The target is a VOC domain-containing protein from Streptomyces, possibly a single domain of a longer chain. The site is centred on two helical stretches, with neighbouring loops and strands around them, and the binder is a 121-residue nanobody.

Target sequence: MKQQPAPNAPSICPYLFYRDPAKGFAFLLEAFGLEKRTVHEVDGQVLNAQAGLGPYTVFVGQARTERKLQPASELPAVHAGVMMVVDDVDAHYRRAHQAGAVIEYEPRDMPYGLREYGARDLEGNLWFFASHLTS

Starting nanobody: QVQLVESGGGLVQAGGSLRLSCTASGYTSDIVLMAWYRQAPGKERELVAAIMDNGLANYADSVKGRFTISRDNTKNTVSLQMDSLKPEDTAVYYCNAANLDRDRLSFVHFWGQGTQVTVSS

Co-folded model of the target and the binder:
């Protein structure tokens, strides 16, 4: 059973910044079904965390206005999102919707061969979840 | 520990309106989102609407365009304005706060006692 890629294998990982990383991270686990991998705390505060889906990792960090790292909800617009392929996008959608995620659009079949929905996480970051169409 | 007190339910004719209100007290700093759920007899509890601290809101498909959730963070109050009510909206409506469990980094839910909404045809 694969949990993570080999330590030095090439990868690309989204890195998202939250005003409250503990709440933002918990939302990813609860609403989007990601798994807790690592949590780094200093003085009881979550500074960094890693959430996973199979071999893939998403980094969670603390927003820091002095470094121009702000959550999407504090910005006039977003221009990037995270796309994840999941086993059953309709079940994933129901979980996210029931947990209170803001749904940008419901699951639908896309011309590029995916069944896909869009959502925002706790602090407004844009996510897309999809399953491959069987035919 | 969070306590939730609901108000505003009642009997209304189809096409009418009601406004539900819920106030949270206790340890409210770890609230992640607040929501309204409903449960009709013989059915499972379902999400009606949820709202986050930053005002982002989510609605069940069956209520979009008819219901509006809003939040007053200074009073820790969430409200549900229900317009164009239909008999199928009849249910017990529950206020919910999803709180961070800091040890598990997961949600813990706190529930109000529920308030009955009855829509007559």
């Amino acid at each position: 059973m694969k949990q993570q890629p080999a330590p030095n294998a090439p990868s690309i990982c989204p890195y998202l910044f939250y005003r409250d990383p503990a709440k933002g991270f918990a939302f990813l686990l609860e609403a989007f079904g990601l798994e807790k991998r690592t949590v780094h705390e200093v003085d009881g505060q979550v500074l960094n965390a890693q959430a996973g889906l199979g071999p893939y990792t998403v980094f969670v960090g603390q927003a820091r206005t002095e470094r121009k790292l702000q959550p999407a909800s504090e910005l006039p617009a977003v221009h990037a999102g995270v796309m994840m392929v999941v086993d059953d996008v309709d079940a994933h959608y129901r979980r996210a919707h029931q947990a209170g995620a803001v749904i940008e659009y419901e699951p639908r079949d896309m011309p590029y061969g995916l069944r896909e929905y869009g959502a925002r996480d706790l602090e407004g970051n844009l996510w897309f979840f999809a399953s491959h169409l069987t035919s | 520990q969070v306590q939730l007190v609901e108000s505003g339910g009642g009997l209304v004719q189809a096409g009418g309106s009601l406004r539900l209100s819920c106030t949270a007290s206790g340890y409210t700093s770890d609230i992640v989102l607040m929501a309204w759920y409903r449960q009709a007899p013989g059915k499972e509890r379902e999400l009606v609407a949820a709202i986050m601290d930053n005002g982002l809101a989510n609605y069940a498909d069956s209520v979009k365009g008819r219901f509006t959730i809003s939040r007053d963070n200074t009073k820790n109050t969430v409200s549900l304005q229900m317009d164009s009510l239909k008999p199928e909206d009849t249910a017990v409506y529950y206020c919910n706060a999803a709180n961070l469990d800091r040890d598990r980094l997961s949600f813990v839910h706190f529930w109000g006692q529920g308030t009955q909404v009855t829509v007559s045809s």

Residues are numbered sequentially along each chain, not by an antibody scheme. All structures and outcomes here are computed predictions, not measurements. Each mutant is built on and compared with the best design so far, called the reference.

## Position 106 in CDR3

Ser106→Tyr ranks worse than the starting design. The serine only grazes the target's helix at Ala26 and Glu30, and the tyrosine merely brushes Ala26, so the large ring gains little. Elsewhere, contacts change in both directions, including a lost hydrogen bond from the binder's Asn58 to the backbone of target His97.

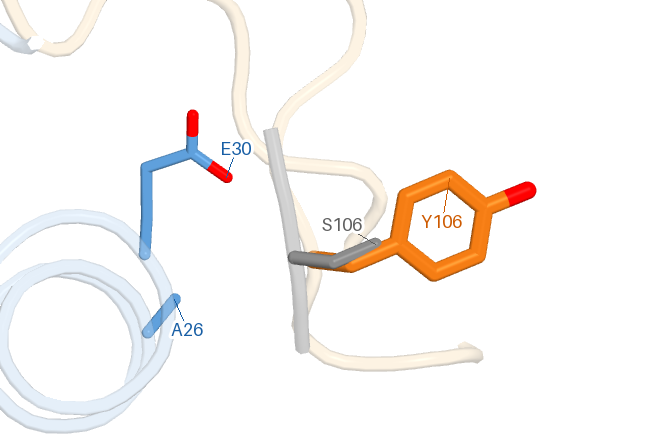
Ser106→Tyr beside target Ala26 and Glu30, with the old side chain in gray, the new one in orange and the target's residues in blue. Only one of the repeated predictions is pictured each time, with dashes for its possible hydrogen bonds; the description keeps to bonds found in a majority of the models.

## Position 52 in CDR2

Met52→Leu is predicted to be neutral, so methionine stays. It lies against the target's Phe27, Asp121 and Leu122, whereas the shorter leucine reaches only Leu122. The other two contacts apparently add little as methionine makes them.

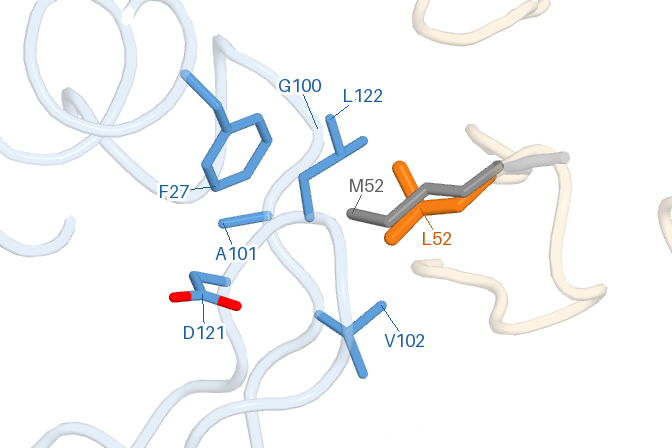
Met52→Leu with target Phe27, Asp121, Leu122 and the loop from Gly100 to Val102.

## Position 100 in CDR3

With Leu100→Tyr, the nanobody ranks far worse. Leucine rests on the target's helical Ala22 and Lys23, but the tyrosine mutant cannot be placed with confidence. A long, rigid ring may not fit so close to the helix.

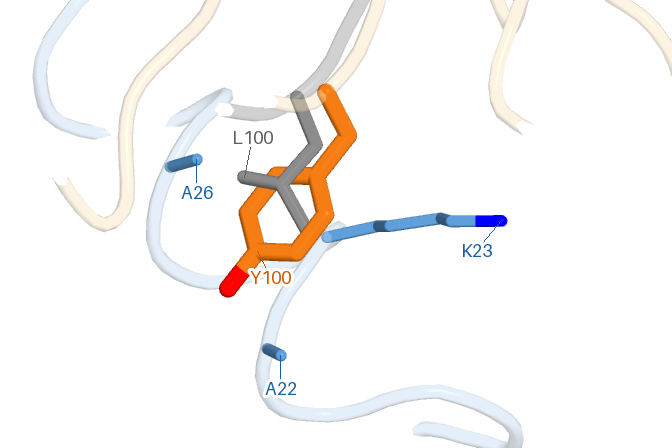
Leu100→Tyr near target Ala22, Lys23 and Ala26.

## Position 58 in CDR2

Asn58→Val is predicted to bind more weakly. Asparagine hydrogen-bonds to the target's His97 and to the backbones of His97 and Ala101, while lying along the loop from Gly100 to Val102. Valine keeps the packing, but its nonpolar side chain makes none of those bonds, a likely reason for the decline.

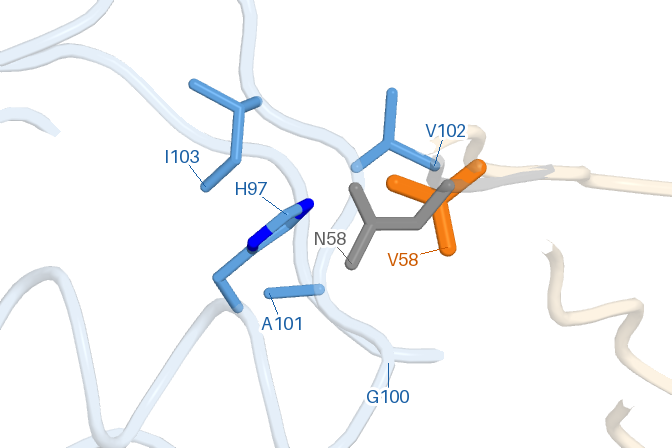
Asn58→Val beside target His97 and residues Gly100 to Ile103.

## Position 58 again

Asn58→Thr ranks better and becomes the reference. Threonine covers the same target loop and keeps the hydrogen bond to Ala101's backbone, though it gives up those to His97. It is shaped much like valine but carries a hydroxyl, which suggests that this spot suits a compact side chain that can also bond to exposed backbone.

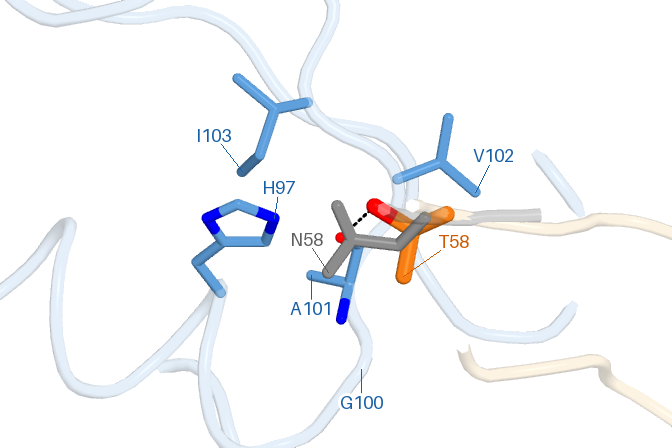
Asn58→Thr beside target His97 and residues Gly100 to Ile103.

## Positions 56, 100 and 107

Together, Leu56→Pro, Leu100→Asn and Phe107→Gln are predicted to be strongly deleterious. No reliable binding arrangement emerges. In the reference, Leu56 in CDR2 only skims the target, while Leu100 and Phe107 in CDR3 cover the helix, the latter at Ala26, Phe27 and Glu30. Polar amides may cover that surface poorly, and proline could distort CDR2, but the effects cannot be separated.

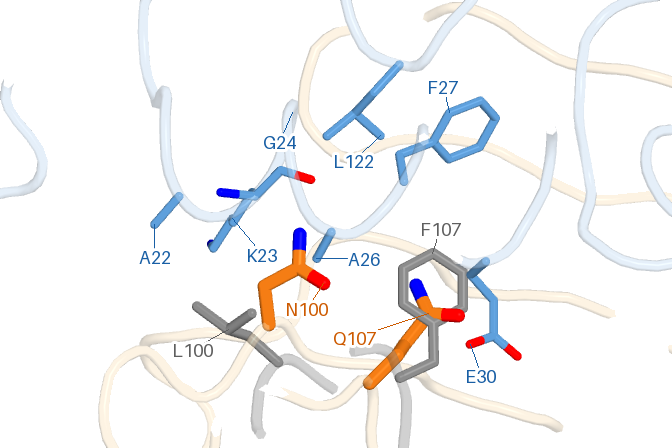
Phe107→Gln and Leu100→Asn, laid onto the earlier design's pose, near target Ala22, Lys23, Ala26, Phe27 and Glu30.

## Positions 30, 100 and 105

The mutant carrying Asp30→Gln, Leu100→Arg and Leu105→Asp ranks far worse. Its position on the target is uncertain. The binder's Asp30, in CDR1, had little contact to lose, but Leu105 sat against target Ala22, Phe25 and Val39. A carboxylate on that nonpolar patch could be costly, as could an arginine beside target Lys23, though neither is tested alone.

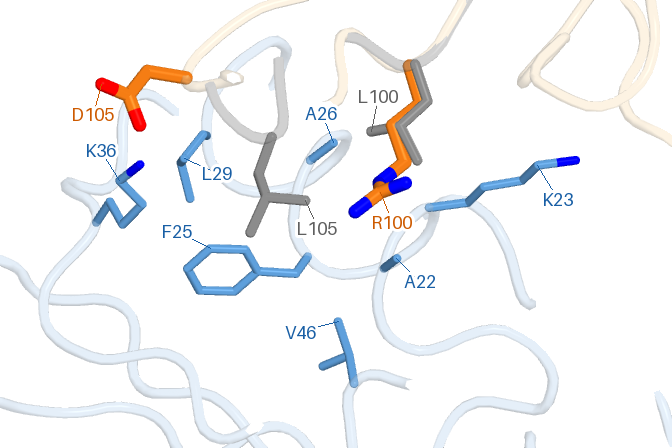
Leu105→Asp and Leu100→Arg, laid onto the earlier design's pose, near target Ala22, Lys23, Phe25 and Val46.

## Positions 33, 56 and 59

Combining Leu33→Lys, Leu56→Ile and Tyr59→Phe gives tighter predicted binding, and all three edits enter the reference. In CDR1, Lys33 hydrogen-bonds to the backbone of target Gln98, where leucine made only glancing contacts nearby. Ile56 settles against target Val102, while position 59 loses its backbone bond to His97.

The nanobody also shifts. Its Arg102 gains a salt bridge with target Asp20 and its His109 a hydrogen bond to Glu30, while Ile31 and Tyr37 lose bonds to Lys23 and Gln98. No single edit can take the credit.

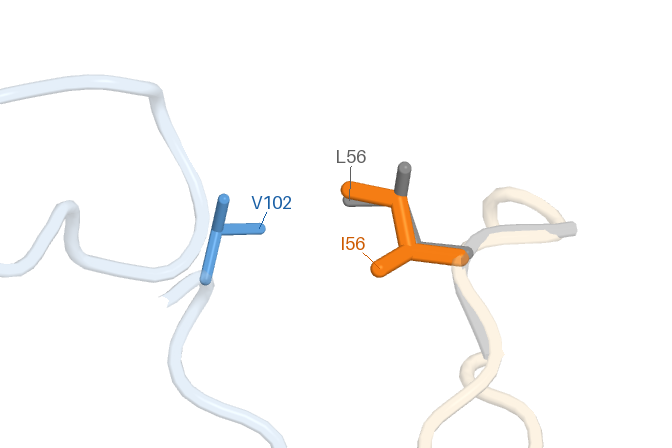
Leu56→Ile beside target Val102, with the old binder laid onto the new pose.

## Position 107 in CDR3

Phe107→Trp ranks worse. The larger ring still touches target Phe27 and Glu30 but trades Ala26 for Ala99, and the binder's His109 loses its bond to Glu30. Tryptophan seems too bulky to sit on the helix as phenylalanine does.

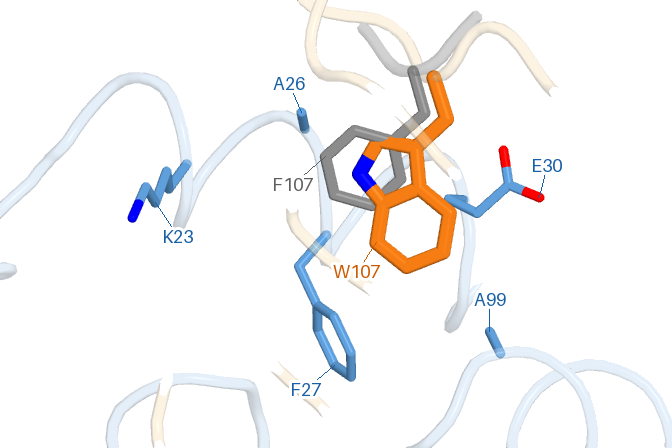
Phe107→Trp among target Lys23, Ala26, Phe27, Glu30 and Ala99.

## Positions 53, 104 and 107

Asp53→Trp, Arg104→Glu and Phe107→Tyr together are predicted to bind much more weakly. The mutant has no dependable placement. In the reference, Asp53 in CDR2 forms a salt bridge with target Lys23, which tryptophan cannot do, and Arg104 makes a backbone hydrogen bond to target Lys36. The lost salt bridge, the charge reversal or the hydroxyl added at 107 could each contribute.

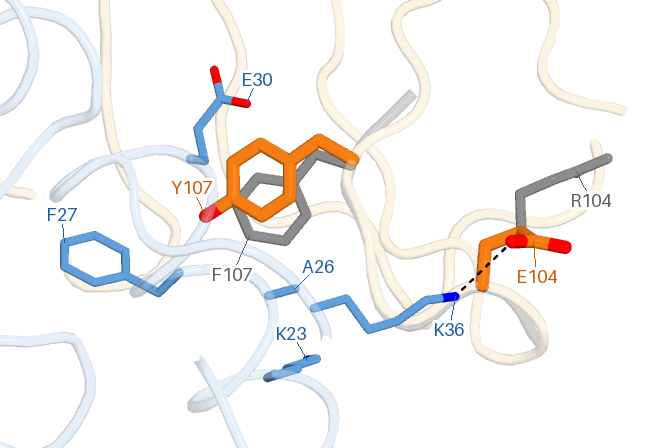
Phe107→Tyr and Arg104→Glu near target Lys23, Ala26, Phe27, Glu30 and Lys36.

## Position 107 again

Phe107→Val is predicted to be strongly deleterious. Valine no longer reaches target Phe27 and hardly meets Ala26 or Glu30. Taken with the tryptophan mutant, this suggests that being hydrophobic is not enough, and that the side chain must also match the space.

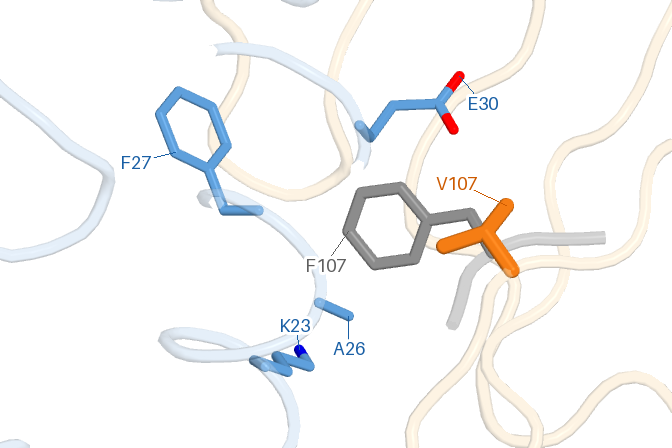
Phe107→Val with target Lys23, Ala26, Phe27 and Glu30.

## Back to position 52

Met52→Phe ranks better and is carried forward. In the current reference, methionine touches target Phe27 and Gly100, and the ring keeps both while adding Leu122. It plausibly fills this largely nonpolar space better than methionine or leucine. The binder's Lys33, Tyr37 and Leu47 also gain hydrogen bonds around target Gln98 and Ala99, although Ile56 slips off Val102.

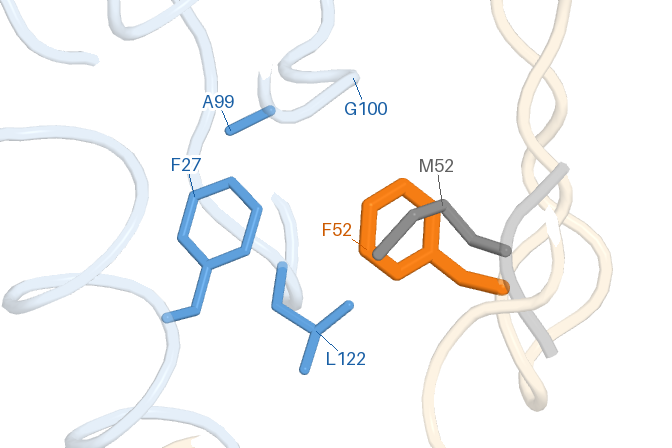
Met52→Phe among target Phe27, Ala99, Gly100 and Leu122.

## A hydroxyl at position 52

Predicted binding weakens with Phe52→Tyr. Tyrosine keeps target Phe27 and Leu122 and adds a hydrogen bond to Ala99's backbone, but it loses Gly100, and the binder's Thr58 loses its packing against Val102. The new bond apparently does not repay the poorer fit.

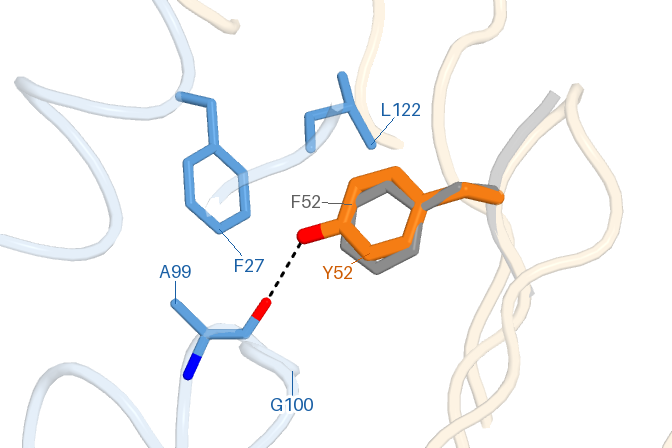
Phe52→Tyr among target Phe27, Ala99, Gly100 and Leu122.

## Positions 52, 59 and 104

Phe52→Leu, Phe59→Trp and Arg104→Gly yield a mutant that ranks far worse. Leucine again reaches only target Leu122, giving up Phe27 and Gly100. Trp59 restores a backbone bond to His97, Gly104 keeps the one to Lys36, and other hydrogen bonds rearrange. Lost packing at 52 may contribute, but so may a more flexible CDR3 with glycine in it.

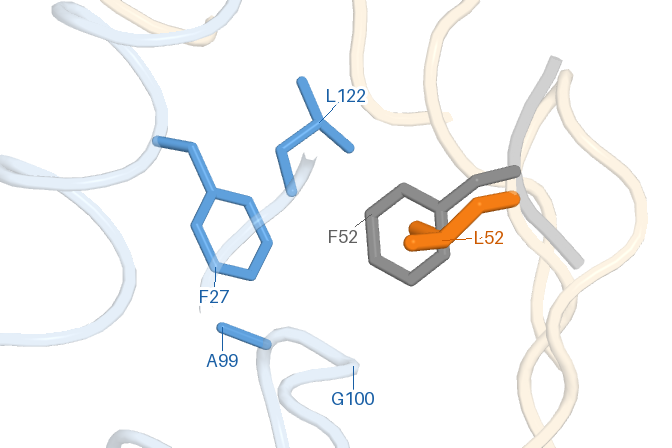
Phe52→Leu among target Phe27, Ala99, Gly100 and Leu122.

## Positions 32, 53 and 105

The combination of Val32→Trp, Asp53→Glu and Leu105→Val is predicted to bind far more weakly. Glu53 keeps the salt bridge to target Lys23, and Val105 touches the same residues as leucine. In CDR1, position 32 moves from Lys23 to Phe27 and Leu122, while the binder's Phe52 loses Phe27. The two rings may compete for space, though the contacts do not establish which edit causes so large a drop.

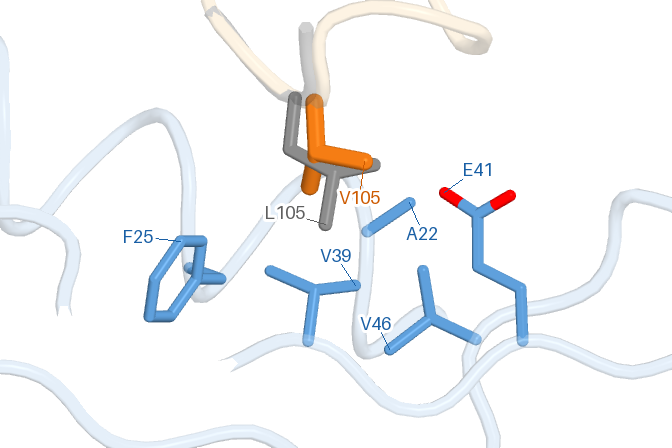
Leu105→Val with target Ala22, Phe25, Val39, Glu41 and Val46.

## What the target wants

The best design overall carries Leu33→Lys, Met52→Phe, Leu56→Ile, Asn58→Thr and Tyr59→Phe. It ranks far better than the start, and its interface is predicted with confidence.

Final nanobody: QVQLVESGGGLVQAGGSLRLSCTASGYTSDIVKMAWYRQAPGKERELVAAIFDNGIATFADSVKGRFTISRDNTKNTVSLQMDSLKPEDTAVYYCNAANLDRDRLSFVHFWGQGTQVTVSS

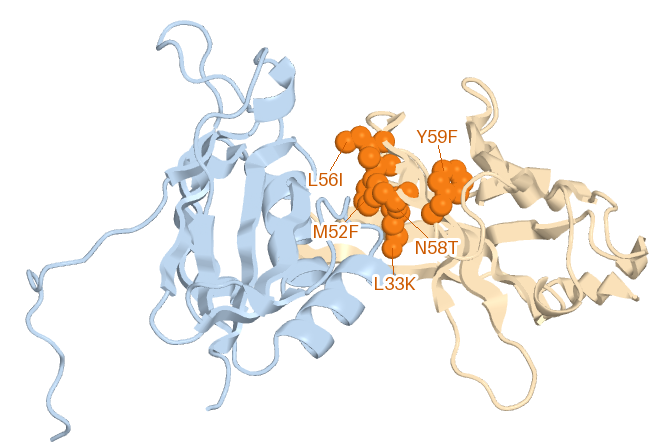
The final complex, with the target in pale blue, the binder in pale orange and the side chains that differ from the start as orange spheres.

The predictions favor well-fitted nonpolar side chains around the target helix spanning Ala22 to Glu30. The binder's Phe52 and Phe107 both meet target Phe27, and Leu100 lies on Ala22 and Lys23. Leu105 covers Ala22, Phe25, Val39 and Val46, although it was only changed alongside other edits.

Along the target's Gln98 to Val102, they favor hydrogen bonds to the backbone, made by a compact Thr58 together with Lys33 and the framework's Tyr37 and Leu47. The binder's Asp53, Arg102 and His109 add polar pairings with target Lys23, Asp20 and Glu30, though their individual worth is untested.

The predictions argue against tyrosine at binder positions 52, 100 and 106, valine at 58, and tryptophan or valine at 107. Making several of the CDR3 packing residues polar or charged at once also fares badly. At this site, they favor a close fit over extra bulk or an extra hydrogen bond that disturbs the packing.